# Reading an antibody interface on the acetolactate synthase small subunit

The surface covered by this antibody took in one face of a helix, several neighboring strands and the loops around them. It belonged to the small subunit of acetolactate synthase from Vulcanisaeta, and the binder was an Fv, a pair of heavy and light variable domains. Every structure and binding outcome here was computed, and none was measured.

Target sequence: MSYSNFSIEFTIINDVNPLDAVVRAMNVLRRGKVTIRHITVDMSDSAIRVSVKASGEEDEVRWICNKLDKLYDIVNVKYMPEEVQPNKVVIRNG

Starting Fv: VH: EVQLVQSGAEVKKPGSSVKVSCKASGGTFRKYLFSWVRQAPGQGLEWMGVIFPLDGEANYAQKFQGRVTITADESTSTAYMELSSLRSEDTAVYYCARKRKRSVISGLEYWGQGTLVTVSS VL: NFMLTQPHSVSESPGKTVTISCTRSSGSFGDSPAQWYQQRPGSAPTTVIYENNKRPSGVPDRFSGSIDSSSNSASLTISGLKTEDEADYYCQSSELFSDNLVFGGGTKLTVL

Computed backbone of the complex, before any changes:
Amino acid sequence: MSYSNFSIEFTIINDVNPLDAVVRAMNVLRRGKVTIRHITVDMSDSAIRVSVKASGEEDEVRWICNKLDKLYDIVNVKYMPEEVQPNKVVIRNG
Amino acid sequence: EVQLVQSGAEVKKPGSSVKVSCKASGGTFRKYLFSWVRQAPGQGLEWMGVIFPLDGEANYAQKFQGRVTITADESTSTAYMELSSLRSEDTAVYYCARKRKRSVISGLEYWGQGTLVTVSS
Amino acid sequence: NFMLTQPHSVSESPGKTVTISCTRSSGSFGDSPAQWYQQRPGSAPTTVIYENNKRPSGVPDRFSGSIDSSSNSASLTISGLKTEDEADYYCQSSELFSDNLVFGGGTKLTVL
Repeated sequence: MSYSNFSIEFTIINDVNPLDAVVRAMNVLRRGKVTIRHITVDMSDSAIRVSVKASGEEDEVRWICNKLDKLYDIVNVKYMPEEVQPNKVVIRNG
Repeated sequence: EVQLVQSGAEVKKPGSSVKVSCKASGGTFRKYLFSWVRQAPGQGLEWMGVIFPLDGEANYAQKFQGRVTITADESTSTAYMELSSLRSEDTAVYYCARKRKRSVISGLEYWGQGTLVTVSS
Repeated sequence: NFMLTQPHSVSESPGKTVTISCTRSSGSFGDSPAQWYQQRPGSAPTTVIYENNKRPSGVPDRFSGSIDSSSNSASLTISGLKTEDEADYYCQSSELFSDNLVFGGGTKLTVL
């Protein structure tokens, strides 16, 4: 149980009512028990890209991501710790 | 109705390459991820990699890094997997499978019929 | 970087109940759910359980899934076994922050 900083990223596609889809996603963030520090919504493309910086417990961030994933409009949801990089193989020649 | 229709069986020589296609119908192609999974005779399922057509981003299992290339063509709703420097151990049925969302909670919903690739001298 | 371990085979009689286990070496199914695939001989796999315990449309309710955090395992349970349930069953999960999918080695279910 620890408070930490997270980055949440997701992509919205709704060709009929794109702004309504954004509002539904924002309501999920509002219901989450985290402190929202920063939100960007890039609507320059039909695939709307949202980036969120939030502080809170990872269980709450997971709750948010699970709820976002259940929205019809949302096609790509991920989060990662801001202060900790996963120990992973980085392919430099790719 | 969701369908993933793969290209036909192939017989290849060692050292050559194979490119398998997977044409998707049903839903918006760029909304989904397409994974490639192979199965050698009598063996289990082995994940090879994935593409997210919206971003053109592909990620590969370490075992296949450098030999596999996964691509997508949104205009034809088709994903491709190319495996180079073929060896006899690459003889397998190759499946494409659709992942609903990039989220780690999503699994593979629909599978293609499989493409047998036989590598023999 | 984790493994999923399944028994190599299980068998049971028609009408009975079988449970196939899938143990995760690190991480948890609470964070990255288990998926289950059925593969009949000569056929492509099909999904029978996703997100630990959900069934796709068309999958009979005699198929069920569960997880156990204390043993870090997922289970596929098939009740009222039928001869057509004879197949290979694979569990699958993912690592957080990764697109990589990990499959268990598969379990051959024989219905005698």

Numbering runs sequentially along each chain rather than by an antibody scheme. Binder residues are marked heavy or light, and the rest belong to the target. Each variant was compared with the baseline, the best design up to that point.

In the starting model, heavy CDR-H1 reached target S46 and V75, while CDR-H2 lay against T11, A47, R49 and N76. CDR-H3 sat along the stretch from D69 to N76, and light F97, in CDR-L3, rested on Y79.

## CDR-L3 and the loops around it

Applied to the starting binder, light F97R was predicted to be detrimental to binding. The phenylalanine had leaned on target Y79, and with a flexible, charged arginine in its place, the antibody could not be positioned reliably. Lost aromatic packing was a plausible cause.

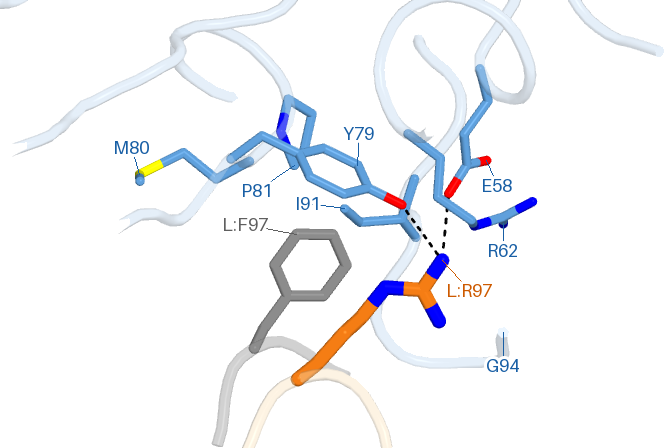
Light F97R near target R62, Y79 and M80, with the old side chain in gray, the new one in orange and target residues in blue. These views use one predicted model apiece and draw its polar contacts as dashes; the text goes by what most predictions agree on, which may be fewer bonds.

The paired changes heavy S103Y and light S32P weakened predicted affinity. Heavy S103, in CDR-H3, had only grazed target D69, and light S32, in CDR-L1, had no consistent partner. The variant gave no trustworthy binding arrangement. A bulky tyrosine can crowd an interface and a proline can bend a loop, but neither was tested alone.

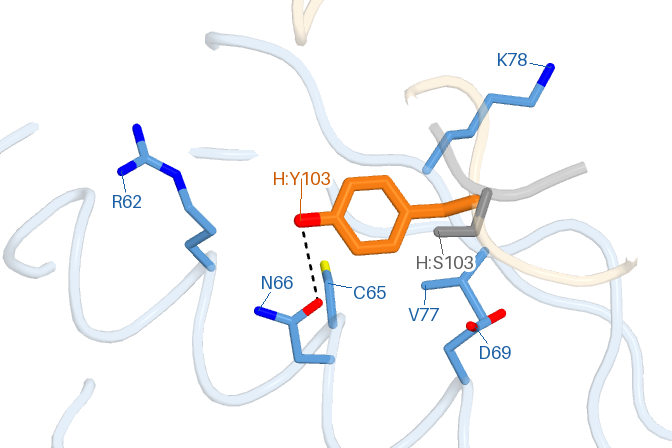
Heavy S103Y with target C65, N66, D69 and V77.

When heavy K31I and light L96Y were introduced together, the modelled complex was far tighter. In CDR-H1, heavy K31 had lain against target V75, whereas the isoleucine met I13, a natural hydrophobic pairing. In CDR-L3, light L96 had hardly reached target R62. The tyrosine packed against that arginine and hydrogen-bonded to N66, a good use of a ring with a polar tip.

The antibody also shifted. Heavy R102 and V104 gained contacts around target V75 and N76, while heavy R30 lost its hydrogen bond to S46 and heavy K101 lost those to the D69 and L71 backbone. The credit could not be divided between the changes, and both entered the baseline.

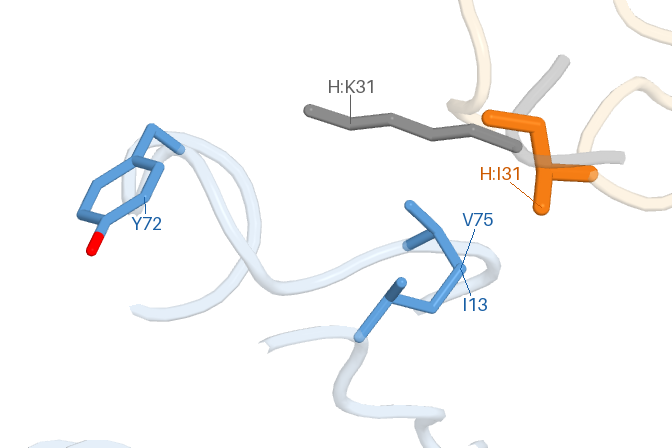
Heavy K31I with target I13, Y72 and V75.

With heavy V104A and light D31K, predicted binding got much worse. Heavy V104 had packed against target N76 and K78 from CDR-H3, and the shorter alanine kept no stable contact. Light D31, in CDR-L1, had formed a salt bridge with target R62. The lysine found D59 instead, but put a positive charge beside R62. Heavy F52 and R102 also lost contacts, although heavy R30 regained S46. Lost packing, charge repulsion or both could have been responsible.

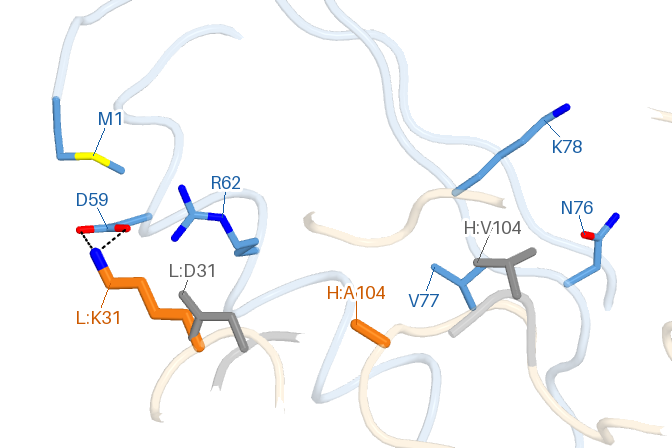
Light D31K and heavy V104A with target D59, R62, N76 and K78.

## Across the heavy-chain loops

For the heavy R30Y variant, binding was expected to be weaker than the baseline's. This CDR-H1 arginine had only brushed target S46, and the tyrosine found no lasting partner. So small a difference in contacts did not explain the drop.

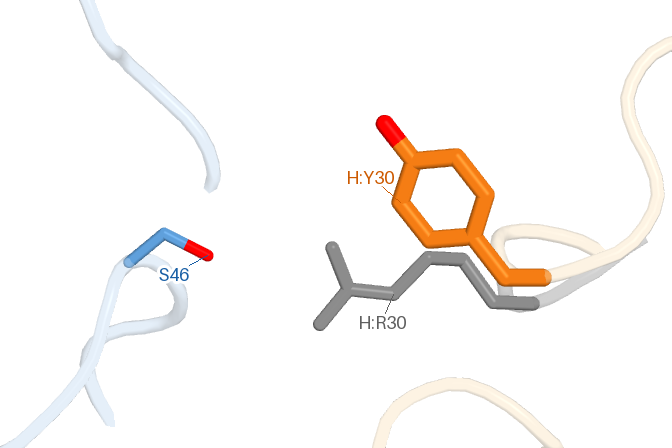
Heavy R30Y with target S46.

Heavy R102Y was predicted to be neutral for binding. The CDR-H3 arginine had rested on target V75 and shared a backbone hydrogen bond with N76, while the tyrosine merely skimmed D69, I74 and V75. The antibody moved, however, giving heavy R30 a salt bridge to D45 and a hydrogen bond to S46, which may have offset the loss. The baseline kept its arginine.

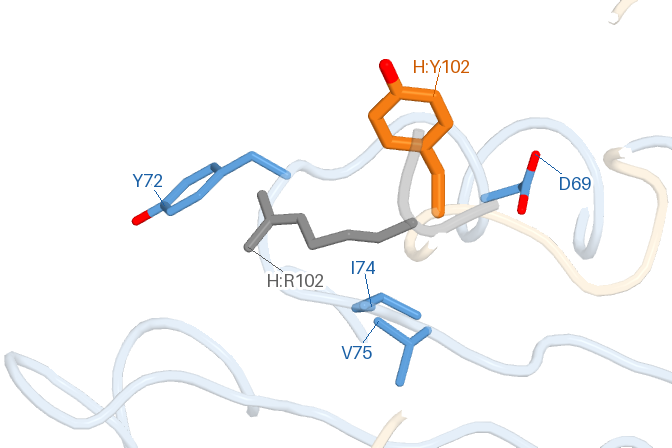
Heavy R102Y with target D69, Y72, I74 and V75.

Heavy N59D, in CDR-H2, left computed affinity about as it was. A glancing contact with target K78 became a salt bridge, yet the change earned no place in the baseline. Surface charge pairs often barely repay the cost of shedding water, which may have been the case here.

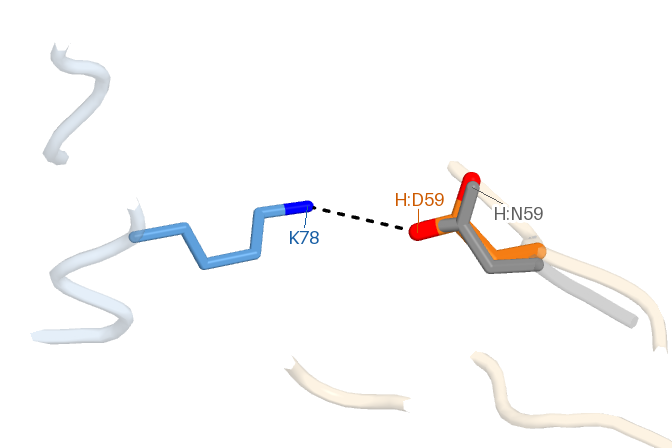
Heavy N59D with target K78.

## The helix face and the adjacent strand

When it came to heavy I105F plus light D31T, predicted binding got far worse. Heavy position 105, in CDR-H3, made only marginal contact with target D69 as either residue. The clearer difference was at light position 31, where the neutral threonine gave up the salt bridge to R62. Both variants that removed this aspartate fared badly, suggesting that the bridge mattered, though each carried a second change.

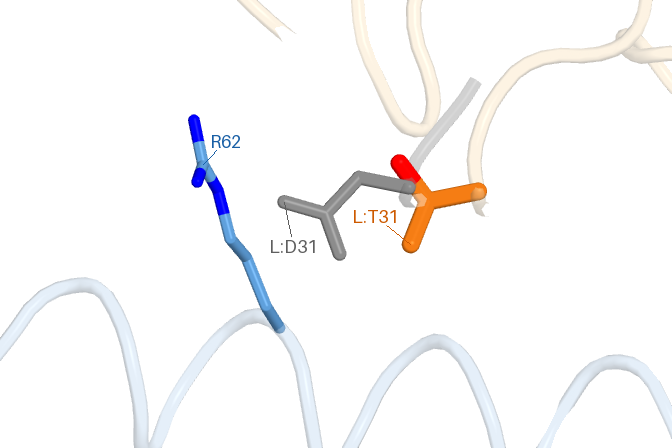
Light D31T with target R62.

For light F97A, binding was expected to be much weaker than the baseline's. By now the phenylalanine was nestled among target C65, N66 and D69 on the helix, V77, and Y79 on the strand, with a backbone hydrogen bond to Y79 as well. The alanine variant yielded no dependable pose, probably because a methyl group could not fill the space left by the ring.

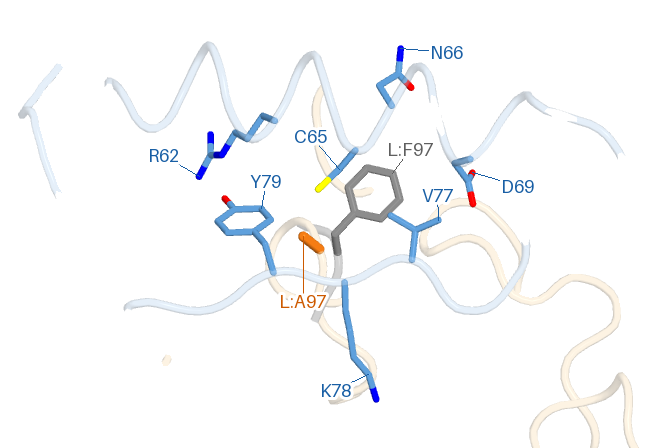
Light F97A, laid onto the earlier design's pose, with target C65, N66, D69, V77 and Y79.

Applied to this baseline, light F97R was predicted to be highly detrimental. As in the starting background, the arginine variant could not be placed with confidence. Arginine had plenty of length, but its charged tip was presumably a poor substitute for a ring lying between target C65, V77 and Y79.

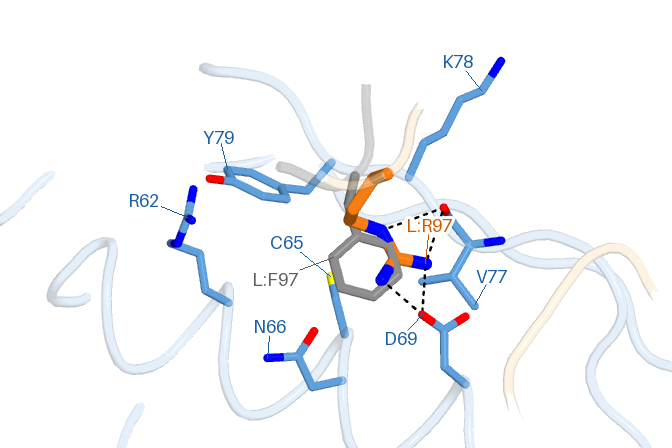
Light F97R with target R62, C65, V77 and Y79.

Heavy S103R sharply weakened predicted affinity. The serine had hydrogen-bonded to target D69, and the arginine made a salt bridge with the same residue. That looked attractive locally, but the antibody shifted. Heavy R102 gained packing on Y72 while losing its backbone bond to N76, and heavy F52 came away from V75. The position seemed to suit a small side chain, consistent with the earlier variant carrying tyrosine there.

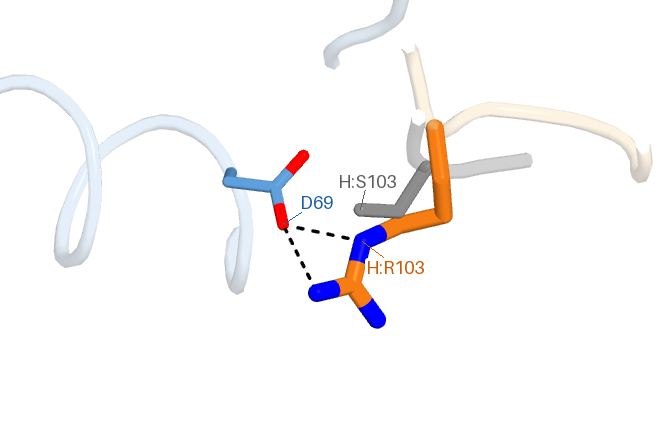
Heavy S103R with target D69.

## Around target N76 and Y79

When heavy L33T was introduced, the modelled complex was about as tight as before. Leucine and threonine alike made only faint contact with target N76 from CDR-H1. Heavy F52 lost its packing on V75 at no apparent cost, and the baseline stayed the same.

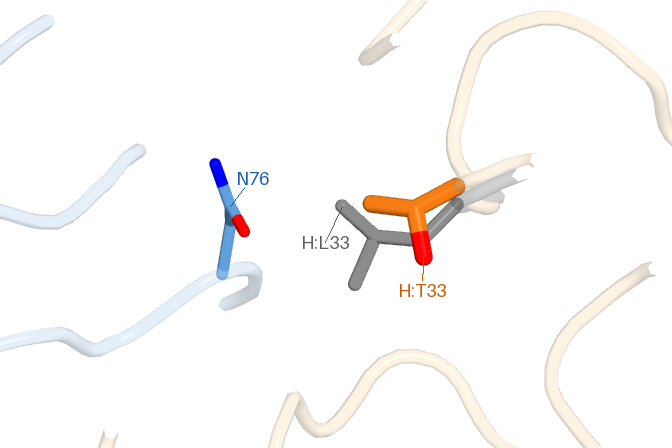
Heavy L33T with target N76.

With heavy F52L, predicted binding got better. The CDR-H2 phenylalanine had touched both target V75 and N76, and the leucine kept only N76. A smaller hydrophobic side chain may have fitted more comfortably, but the contacts alone did not account for the gain. Heavy L52 joined the baseline.

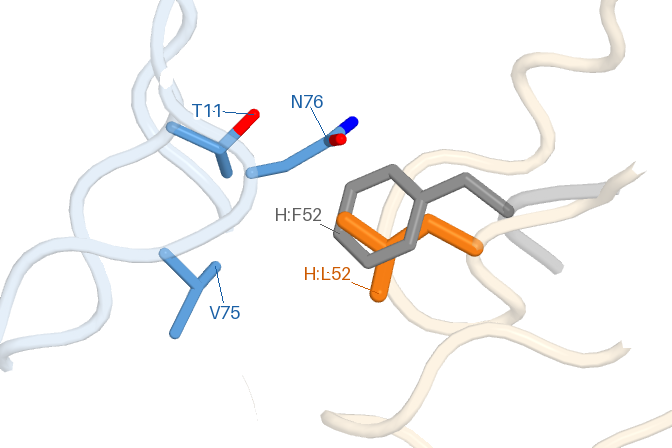
Heavy F52L with target T11, V75 and N76.

For the light F97L variant, binding was expected to be far weaker than this new baseline's. Leucine held on to target C65 and Y79, but lost the packing on N66, D69, V77 and K78 and the backbone bond to Y79. The antibody moved, and added contacts from light Y96 to R62 and N66 did not compensate. Together with the alanine and arginine results, this suggested that the site needed the ring's size and flat shape as well as its hydrophobicity.

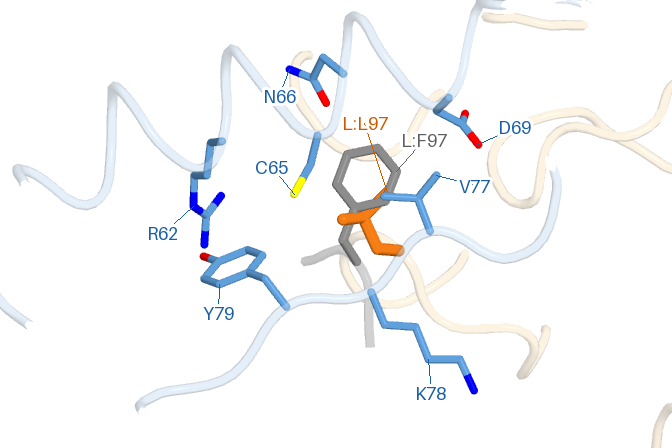
Light F97L with target C65, N66, D69, V77, K78 and Y79.

Heavy R102L was predicted to be strongly detrimental to binding. In this baseline, the arginine lay on target V75 and hydrogen-bonded to the backbone of Y72. Leucine preserved the packing, but its side chain had no donor for that bond. Tyrosine had been tolerated earlier, in a shifted pose with new contacts elsewhere, so the trouble may have been losing a polar contact with nothing in return.

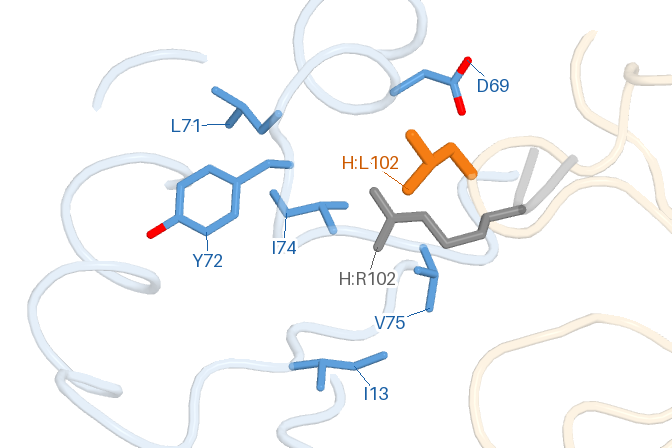
Heavy R102L with target Y72, I74 and V75.

## The strands at target K78 and T11

Light D99P greatly improved predicted affinity. The CDR-L3 aspartate had both packed against target K78 and formed a salt bridge with it, and proline retained only the packing. The antibody resettled, bringing heavy L52 and D55 against T11 and heavy L54 against S46. Proline restricts the backbone, so it may have held CDR-L3 in a shape that let CDR-H2 seat better. The change was carried forward.

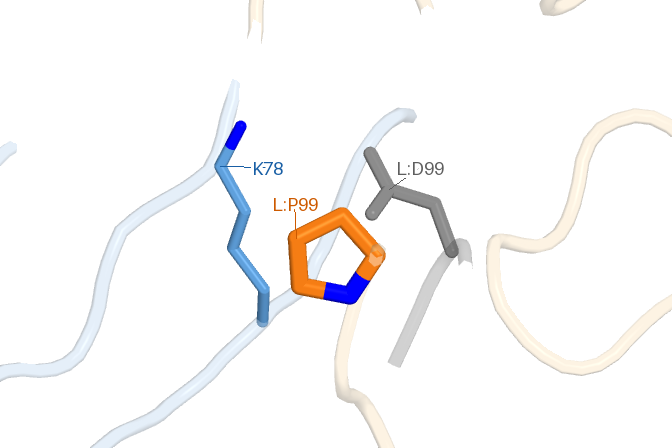
Light D99P with target K78.

When heavy L54P was introduced, the computed complex was essentially no tighter or weaker. Proline covered the same target residues from CDR-H2 as leucine had: I13, S46 and A47. A shift in pose let heavy R30 hydrogen-bond to the S46 backbone and brought heavy L33 and D55 into contact with N76. These additions gave no net benefit, and the leucine stayed.

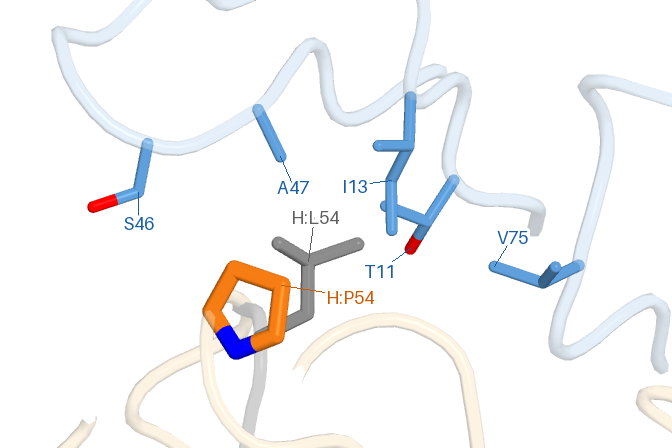
Heavy L54P with target I13, S46 and A47.

## The interface as a whole

The best design carried heavy K31I, heavy F52L, light L96Y and light D99P. It was predicted to bind far better than the start, and its interface was modelled with confidence.

Final Fv: VH: EVQLVQSGAEVKKPGSSVKVSCKASGGTFRIYLFSWVRQAPGQGLEWMGVILPLDGEANYAQKFQGRVTITADESTSTAYMELSSLRSEDTAVYYCARKRKRSVISGLEYWGQGTLVTVSS VL: NFMLTQPHSVSESPGKTVTISCTRSSGSFGDSPAQWYQQRPGSAPTTVIYENNKRPSGVPDRFSGSIDSSSNSASLTISGLKTEDEADYYCQSSEYFSPNLVFGGGTKLTVL

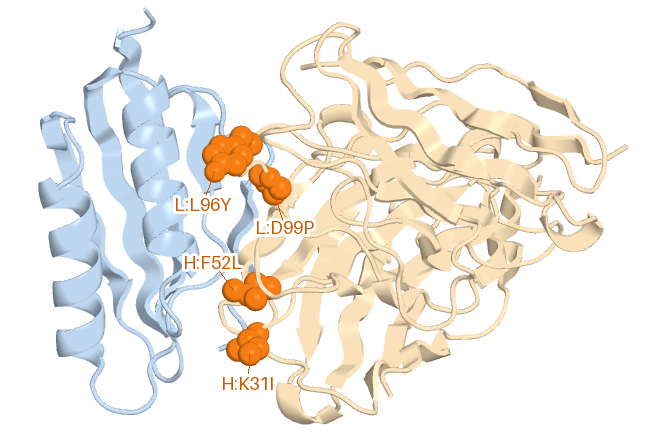
The whole final complex, with the target in pale blue, the binder in pale orange and side chains that differ from the start as orange spheres.

Above all, the predictions favored phenylalanine at light 97, lodged between the target helix and Y79. Along the helix, they favored designs with tyrosine at light 96 for R62 and N66, and aspartate at light 31 opposite R62. Those two preferences came only from paired changes, as did the one for isoleucine at heavy 31 against I13.

Elsewhere, the preferred design had a small hydrogen-bonding residue at heavy 103 for D69, and an arginine at heavy 102 reaching V75 and the Y72 backbone. Modest hydrophobic side chains at heavy 52 and 104 met N76, and proline at light 99 sat against K78.

The changes to avoid were alanine, leucine or arginine at light 97, bulk at heavy 103, leucine at heavy 102, tyrosine at heavy 30 and, probably, loss of the negative charge at light 31. Salt bridges alone were a poor guide: adding one to K78 was neutral, adding one to D69 came with a large predicted loss, and giving one up at light 99 came with a large predicted gain.